Tuning a minibinder against a BMC domain-containing protein

The target is a bacterial BMC domain-containing protein, from a family known for building the shells of bacterial microcompartments. Its binding site is an exposed strand flanked by helices, with both nonpolar and charged patches. The binder is a 79-residue miniprotein. All the structures and binding effects here are model predictions, so experiments might show something different.

Target sequence: MSTSLGLIQTRSFPVIVRIADAMTKSAGVTLIGFEKISGGYCTAIVRGGIADVRIAIEEGIEVARQFEQEEISSLVIPRPLPNLEAVLPVSSKLSQLAQNRGYSRLSNLAVGLLETRGFPAMVGAADTMLKTADVQLAAYETIGDGLCTAIIRGTVANVAIAIDAGMYEAERIGELNAVAVIPRPLDELEQALPVASCFVAQPVTLPVAIPQAQGQEVRRSDTVVERIPVYLEPPETP

Starting binder: GRIRYHIYLLQDEPMPGVDPLDPSTWPESDDPDARAAAAPVLVVLDDGVVMAKRNPGAKGVDLDLLRRMFVTAVLEANR

Predicted starting complex, target first:
């Protein structure tokens, strides 16, 4: 049974996402998820056999060194006690369970990340990215210290075009901090990334089960608390 | 991933000779002082991942140059 834990921390969400991507591509580890705390601290957590976890953490440290000038915090626990699982991020697993993971377009697309300091800069950049190229805004993430990251999905080319425009808008409005394109994310990374609640569609049926919710779509923008989901497309087999 | 390009863009300084459409002109350095002086770091990896990140405290960079280099890097690494 592989039960070793590896943890690595940075202060940028695009960097920690790339670290997780690199760790899962470099060794046979399972990405448990991300732990985000205030102050911009975010941690990627992996599990696997001790040799695989050490390889993954070494790769994650190398990625972090390309971007971070501060000390890199990492930890490998070869044989964690069973009770230590209480510190593992349950929220990312619950988020995955709440998501409609049948989005085939999201599952086969590149990941684009654009991090700003300041929420208006992130929102303005996201709006511009959506207007500039055929991408979807899958979610956003905050990690404290004012850092916000928009997460987009699309073809590699469309993500690049979108992020180009988003960088300009982000720096115009506030402070652009980081951008990333991950062209071929592994399934484990995709499953750990946040998905906005609007994609999950609030399928909670109203008490009246809004009979034939389809009719609600044409009424009165009137149902102001409803979100209009981008509905899932069935997965397509390659 | 292995690093294909590790590029340092200088804050508030001209970068003559850098053609954002020609990676062979891009400034690369192992020098820690160059990294500390840079506004963003642009990293291209052999698995096609491209990232740019602002150094703490950096205020200005030729944003148009950075944006064009970023797009070129993404497309080049993922042909």

At the start, the binder's third strand pairs with the target's exposed strand: binder Val50, Ala52 and Arg54 make backbone hydrogen bonds to target Val181, Val179 and Asn177. The binder's second helix lies along the target helix that carries Ala160, Asp164 and Met167. Each step mutates the template, meaning the best design so far.

Step 1 changes methionine 51 to glutamine, and the binder is now predicted to bind the target less readily. Met51, on the third strand, nestles among target Pro14, Val15, Arg18, Phe67 and Ala180. Glutamine keeps most of these neighbors and hydrogen bonds to the Pro14 backbone, but that probably does not repay the cost of burying a polar amide in a largely oily pocket. Methionine stays.

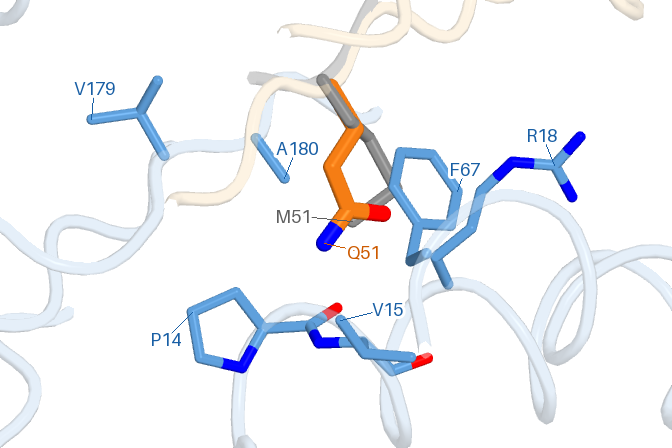
Methionine 51 to glutamine near target Pro14, Val15 and Phe67, with the old side chain gray, the new one orange and target residues blue. The close-ups each come from a single predicted structure, whose polar contacts are dashed; the discussion ignores those that don't recur across predictions.

Step 2 takes alanine 52 to threonine and asparagine 78 to tyrosine, and the variant is modelled as a far weaker binder than the template. Position 52 loses its backbone hydrogen bond to target Val179. On the second helix, Tyr78 rests against target Arg184 without the hydrogen bond asparagine made. Disturbed strand pairing is a plausible cause, though either mutation could be responsible, and both are dropped.

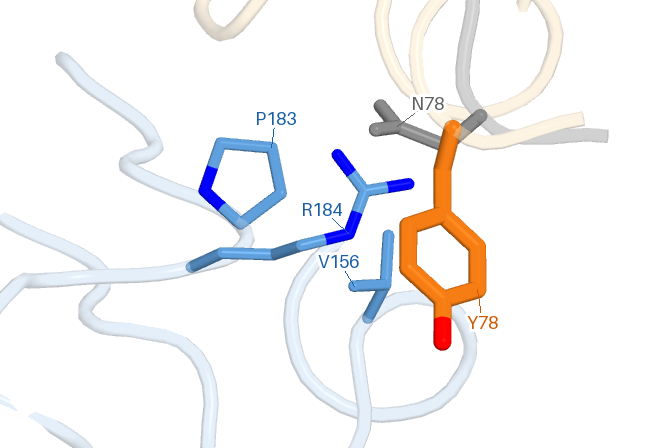
Asparagine 78 to tyrosine, with target Val156, Pro183 and Arg184.

In step 3, the variant with tyrosine 5 to arginine and aspartate 33 to glutamate gains predicted affinity. Tyr5, on the first strand, had no lasting contact, whereas arginine forms salt bridges with target Glu59 and Glu62 and lies against Gln66. Position 33, on the first helix, makes no stable contact in either form. Matching a positive charge to this acidic patch is the likelier explanation, though it is not tested alone. Both mutations enter the template.

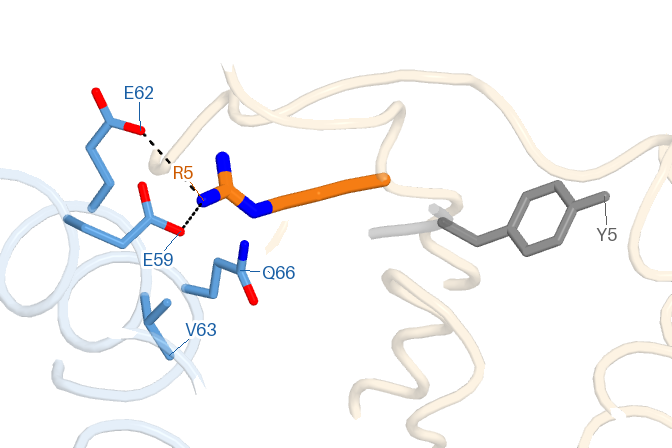
Tyrosine 5 to arginine by target Glu59, Glu62 and Gln66, with the old binder overlaid on the new pose.

Where step 4 changes alanine 52 to leucine and phenylalanine 70 to histidine, computed affinity falls steeply. Ala52 paired with the target strand, and Phe70, on the second helix, covered target Ile163, Met167 and Val179 through Val181. The variant cannot be placed reliably, so its contacts are unknown. Leucine may crowd the paired strands, and histidine may be too polar for that patch. Neither is kept.

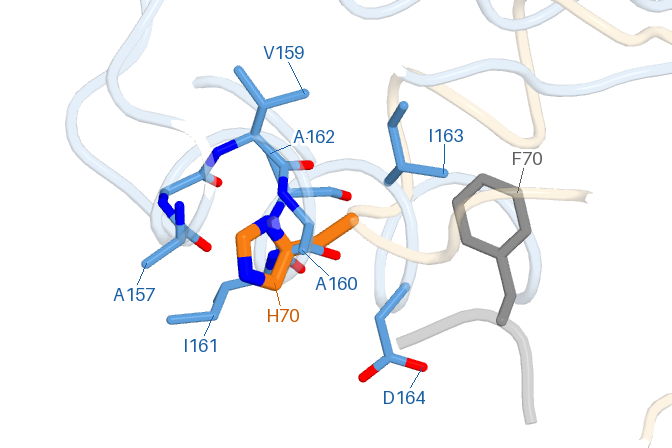
Phenylalanine 70 to histidine, overlaid on the template's pose near target Ala160, Ile163 and Asp164.

The step 5 binder, bearing aspartate 46 to proline and methionine 51 to tyrosine, is expected to engage the target less tightly than the template. Proline removes a loop's salt bridge to target Arg18. Tyrosine retains only Phe67 and Ala180 of methionine's target neighbors, and the binder shifts position, perhaps because the rigid ring fits the pocket poorly. The template stands.

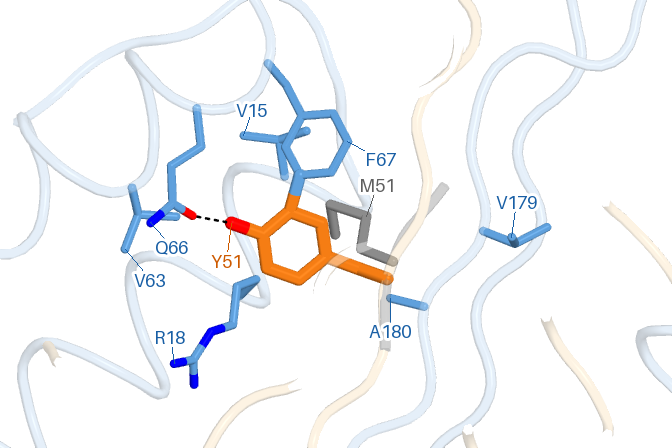
Methionine 51 to tyrosine, with target Val15, Arg18, Phe67 and Ala180.

Step 6 changes arginine 2 to histidine and aspartate 30 to arginine, and the binder is predicted to bind about as before. Both sit in loops. Losing Asp30 removes a negative charge near target Glu62, but neither new side chain settles against the target, which may be why little changes. Neither is carried forward.

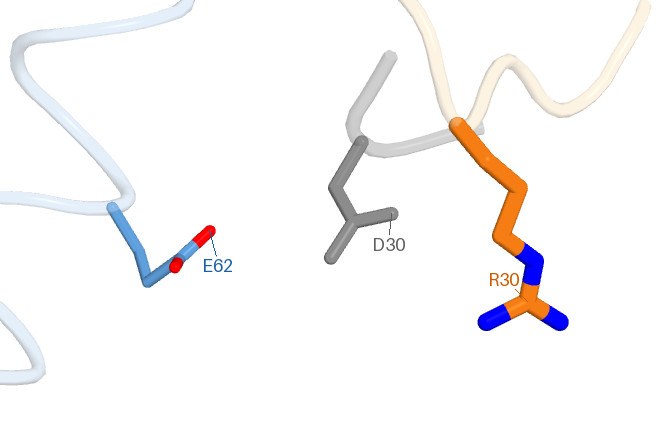
Aspartate 30 to arginine, with target Glu62.

The step 7 variant, arginine 35 to alanine with valine 49 to glutamate, is computed to be a weaker binder than the template. Alanine gives up the first helix's hydrogen bonds to the backbone of target Gln66 and Glu68. On the third strand, Glu49 keeps valine's contact with target Ile182 and Pro183 and forms salt bridges to Arg18 and Lys25, but it also approaches the target's negative Asp21. That repulsion or the lost arginine may outweigh the new bridges, and the pair is discarded.

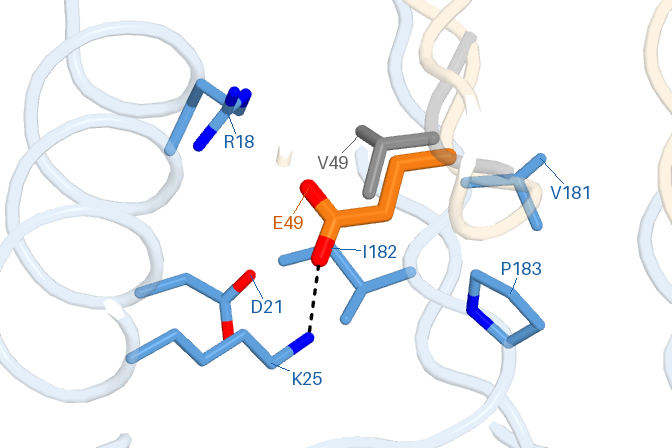
Valine 49 to glutamate among target Arg18, Asp21, Lys25 and Ile182.

In step 8, the arginine 54 to glutamine variant loses predicted affinity. Glutamine preserves the hydrogen bonds to the backbone of target Leu176 and Asn177, but the salt bridge to Glu171 and the contact with Glu175 disappear. Arginine's charge and reach therefore seem to matter beyond strand pairing, and it stays.

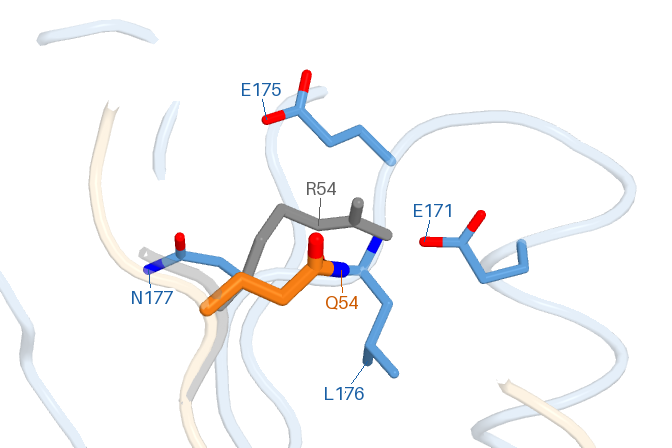
Arginine 54 to glutamine, with target Glu171, Glu175, Leu176 and Asn177.

Where step 9 changes valine 71 to isoleucine, modelled affinity is roughly preserved. This second-helix position already touches target Asp164, and the larger side chain also reaches Ala160 and Ile161. Elsewhere, binder Arg5 loses its bridge to target Glu62. The extra contact brings no clear net benefit, so valine remains.

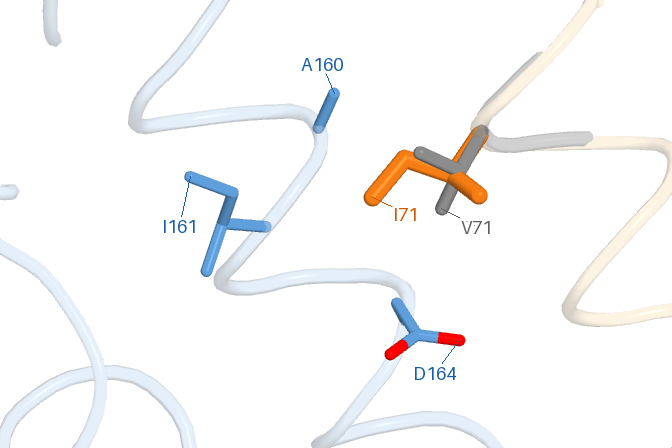
Valine 71 to isoleucine beside target Ala160, Ile161 and Asp164.

The step 10 binder, bearing glycine 48 to isoleucine and lysine 53 to glutamine, is predicted to engage far less tightly than the template. On the third strand, Gly48 only grazed target Val181 and Pro183, while Lys53 lay against Val15, Phe67 and Ala178. No trustworthy complex emerges to explain the loss. A branched residue may strain a backbone that relies on glycine's flexibility, though losing lysine could also contribute. Both mutations are dropped.

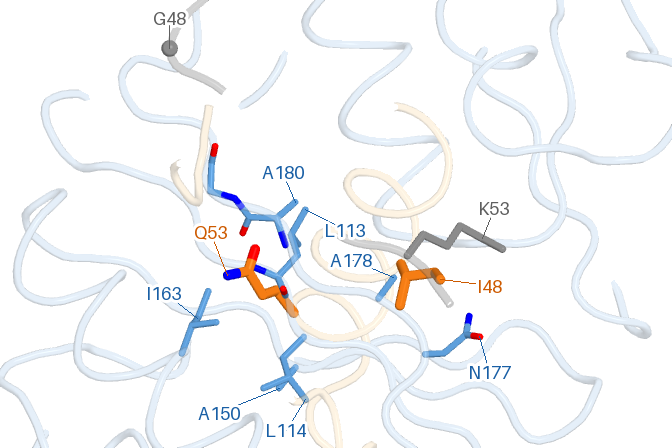
Glycine 48 to isoleucine and lysine 53 to glutamine, overlaid on the template's pose with target Asn177, Ala178, Ala180 and Val181.

Step 11 changes valine 74 to leucine and asparagine 78 to aspartate, and the binder is now expected to bind less readily. Leucine adds target Val156 to valine's contacts with Ala160 and Val181, while Asp78 lets go of target Pro183. A charge may be unwelcome beside these nonpolar residues, or leucine may nudge the second helix. The template is unchanged.

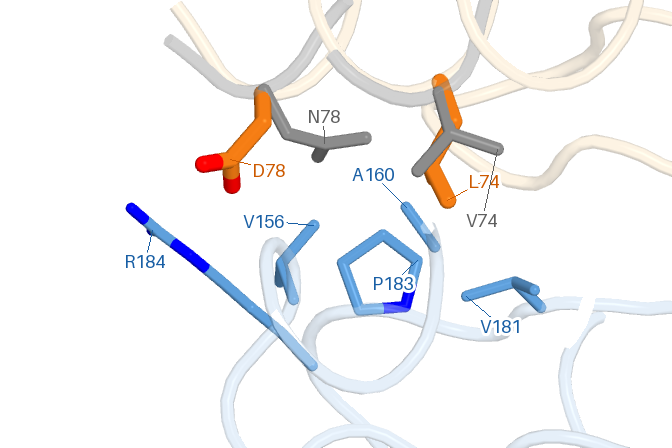
Valine 74 to leucine and asparagine 78 to aspartate, with target Val156, Ala160, Val181 and Pro183.

The step 12 variant, phenylalanine 70 to tryptophan with asparagine 78 to glutamine, is modelled as a weaker binder than the template. Tryptophan keeps phenylalanine's neighbors and adds target Asp164 and a hydrogen bond to the Ala160 backbone, while Gln78 hydrogen bonds to target Arg184. These local gains do not explain the result, although contacts also rearrange around the distant binder residues Arg5 and Leu42. Neither mutation is kept.

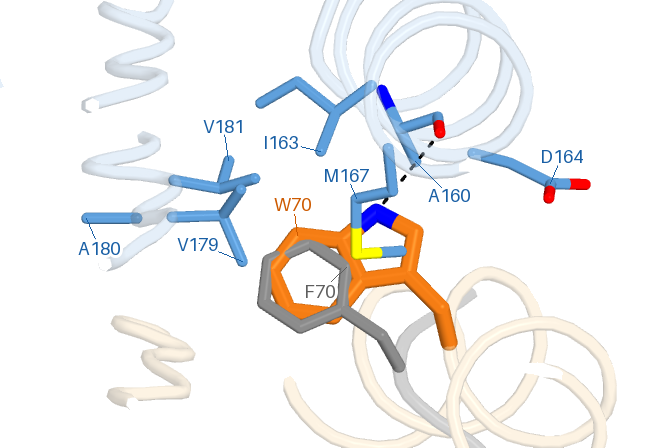
Phenylalanine 70 to tryptophan among target Ala160, Ile163, Met167 and Val179.

In step 13, the variant with lysine 53 to arginine and leucine 63 to aspartate roughly keeps its computed affinity. Arg53 adds a salt bridge to target Glu68 and a hydrogen bond to the Phe67 backbone. On the second helix, Asp63 gives up leucine's contact with target Met167 and Tyr168 and puts a negative charge beside Glu171. A gain and a loss may be cancelling, and the template stays as it is.

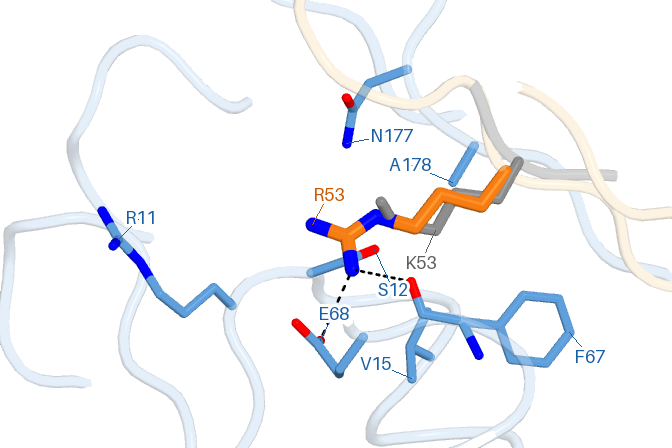
Lysine 53 to arginine, with target Ser12, Phe67, Glu68 and Ala178.

Where step 14 changes arginine 5 to aspartate and leucine 66 to asparagine, predicted affinity drops sharply. There is no dependable bound structure to inspect. Aspartate would presumably repel target Glu59 and Glu62, which arginine attracted, and asparagine would replace the second helix's oily contact with target Met167 at this position with a polar one. Both are discarded.

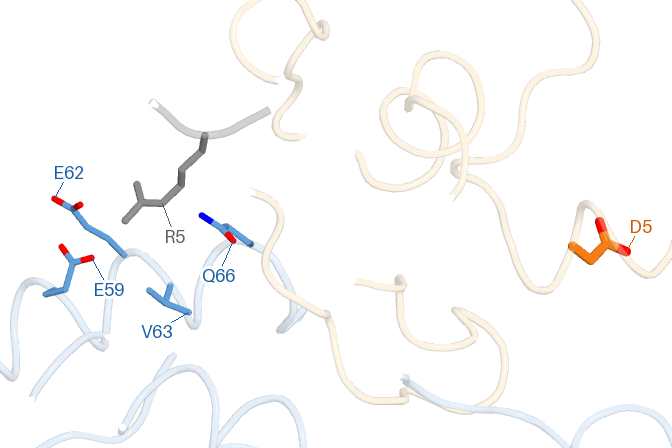
Arginine 5 to aspartate, overlaid on the template's pose by target Glu59, Glu62 and Gln66.

The step 15 binder, bearing arginine 54 to tyrosine, is computed to engage far less tightly than the template. Its placement is uncertain, but tyrosine cannot reproduce the salt bridge to target Glu171. Glutamine also lacked the charge and cost less, which suggests the bulky ring is an additional problem. Arginine is retained.

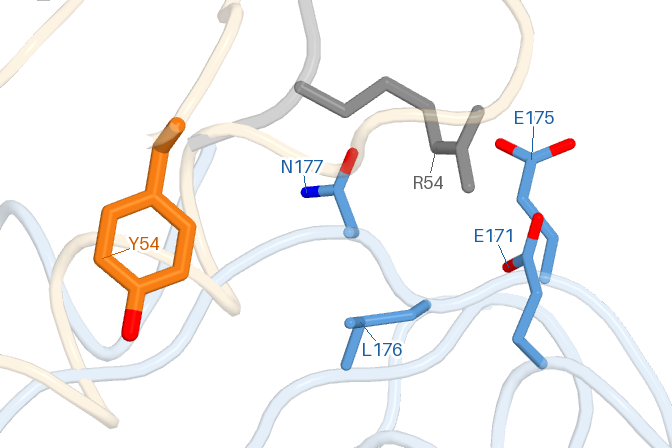
Arginine 54 to tyrosine, overlaid on the template's pose by target Glu171, Glu175 and Asn177.

Step 16 changes valine 50 to leucine and phenylalanine 70 to asparagine, and the binder is now predicted to bind far less readily. Val50 paired with target Val181, which Phe70 also helped cover. With no reliable complex, the cause is a guess: small, polar asparagine probably leaves that nonpolar patch poorly filled, and leucine favors strands less than valine does. Neither is carried forward.

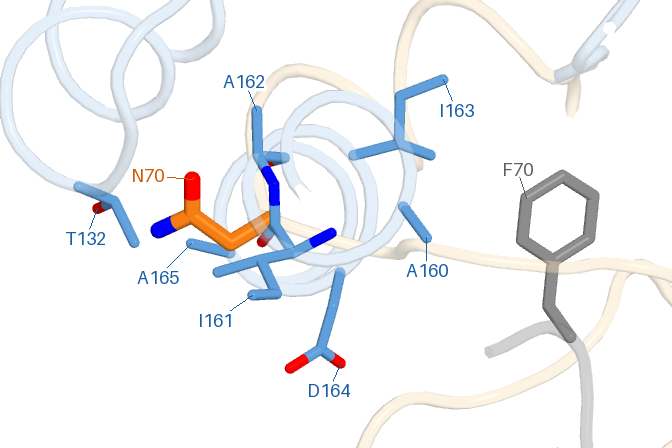
Phenylalanine 70 to asparagine, overlaid on the template's pose near target Ala160, Ile163 and Asp164.

The step 17 variant, proline 40 to tryptophan, is modelled as a stronger binder than the template. Pro40, on the second strand, had no lasting contact, whereas tryptophan lies against target Leu176, Asn177 and Ala178. Nearby, binder Val43 takes over from Leu42 against target Gln66 and Phe67. The broad ring probably helps by covering more of the target strand, and removing proline may let the binder's own strand settle. The mutation joins the template.

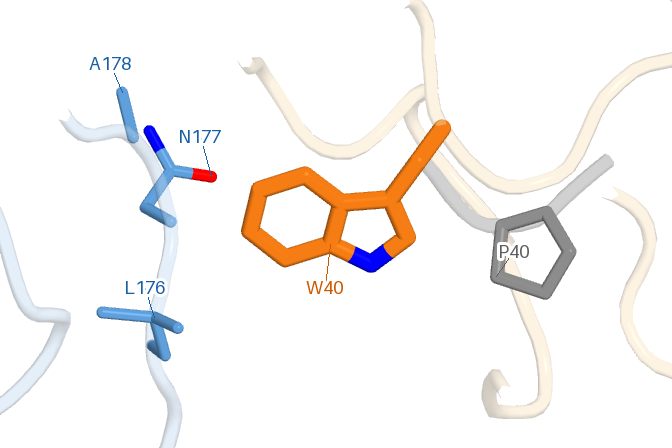
Proline 40 to tryptophan by target Leu176, Asn177 and Ala178, with the old binder overlaid on the new pose.

The best design overall carries tyrosine 5 to arginine, aspartate 33 to glutamate and proline 40 to tryptophan. It is predicted to bind far better than the starting binder, with a confidently modelled interface.

Final binder: GRIRRHIYLLQDEPMPGVDPLDPSTWPESDDPEARAAAAWVLVVLDDGVVMAKRNPGAKGVDLDLLRRMFVTAVLEANR

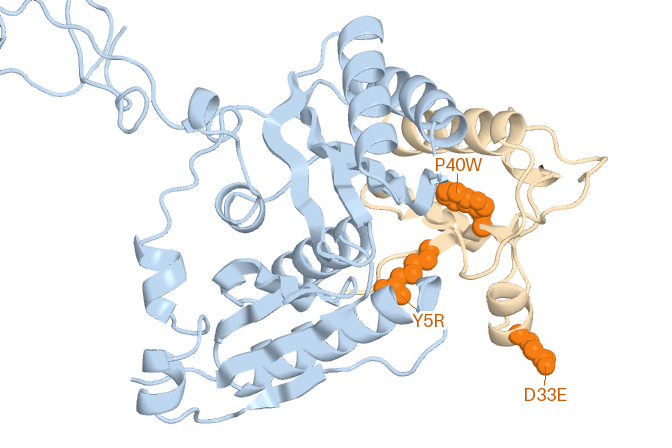
The final complex, with the target pale blue, the binder pale orange and the side chains that differ from the start as orange spheres.

For this target, the predictions favor a binder whose Val50, Ala52 and Arg54 pair with the exposed strand, backed by a flexible nonpolar methionine at 51 and, apparently, a phenylalanine-sized nonpolar ring at 70. They favor arginine facing acidic residues, at 54 for target Glu171 and probably at 5 for target Glu59, and a large aromatic side chain at 40 to cover target Leu176 through Ala178.

They disfavor a polar amide at binder position 51 and a neutral replacement at 54. Less certainly, because the mutations came in pairs, they also disfavor extra bulk at 48, 50 and 52, polar or oversized residues at 70, and negative charge at 5, 49 or 78. Added contacts alone do not guarantee better predicted binding: the gains come when previously idle positions reach the target while the strand pairing and its nonpolar surroundings stay intact.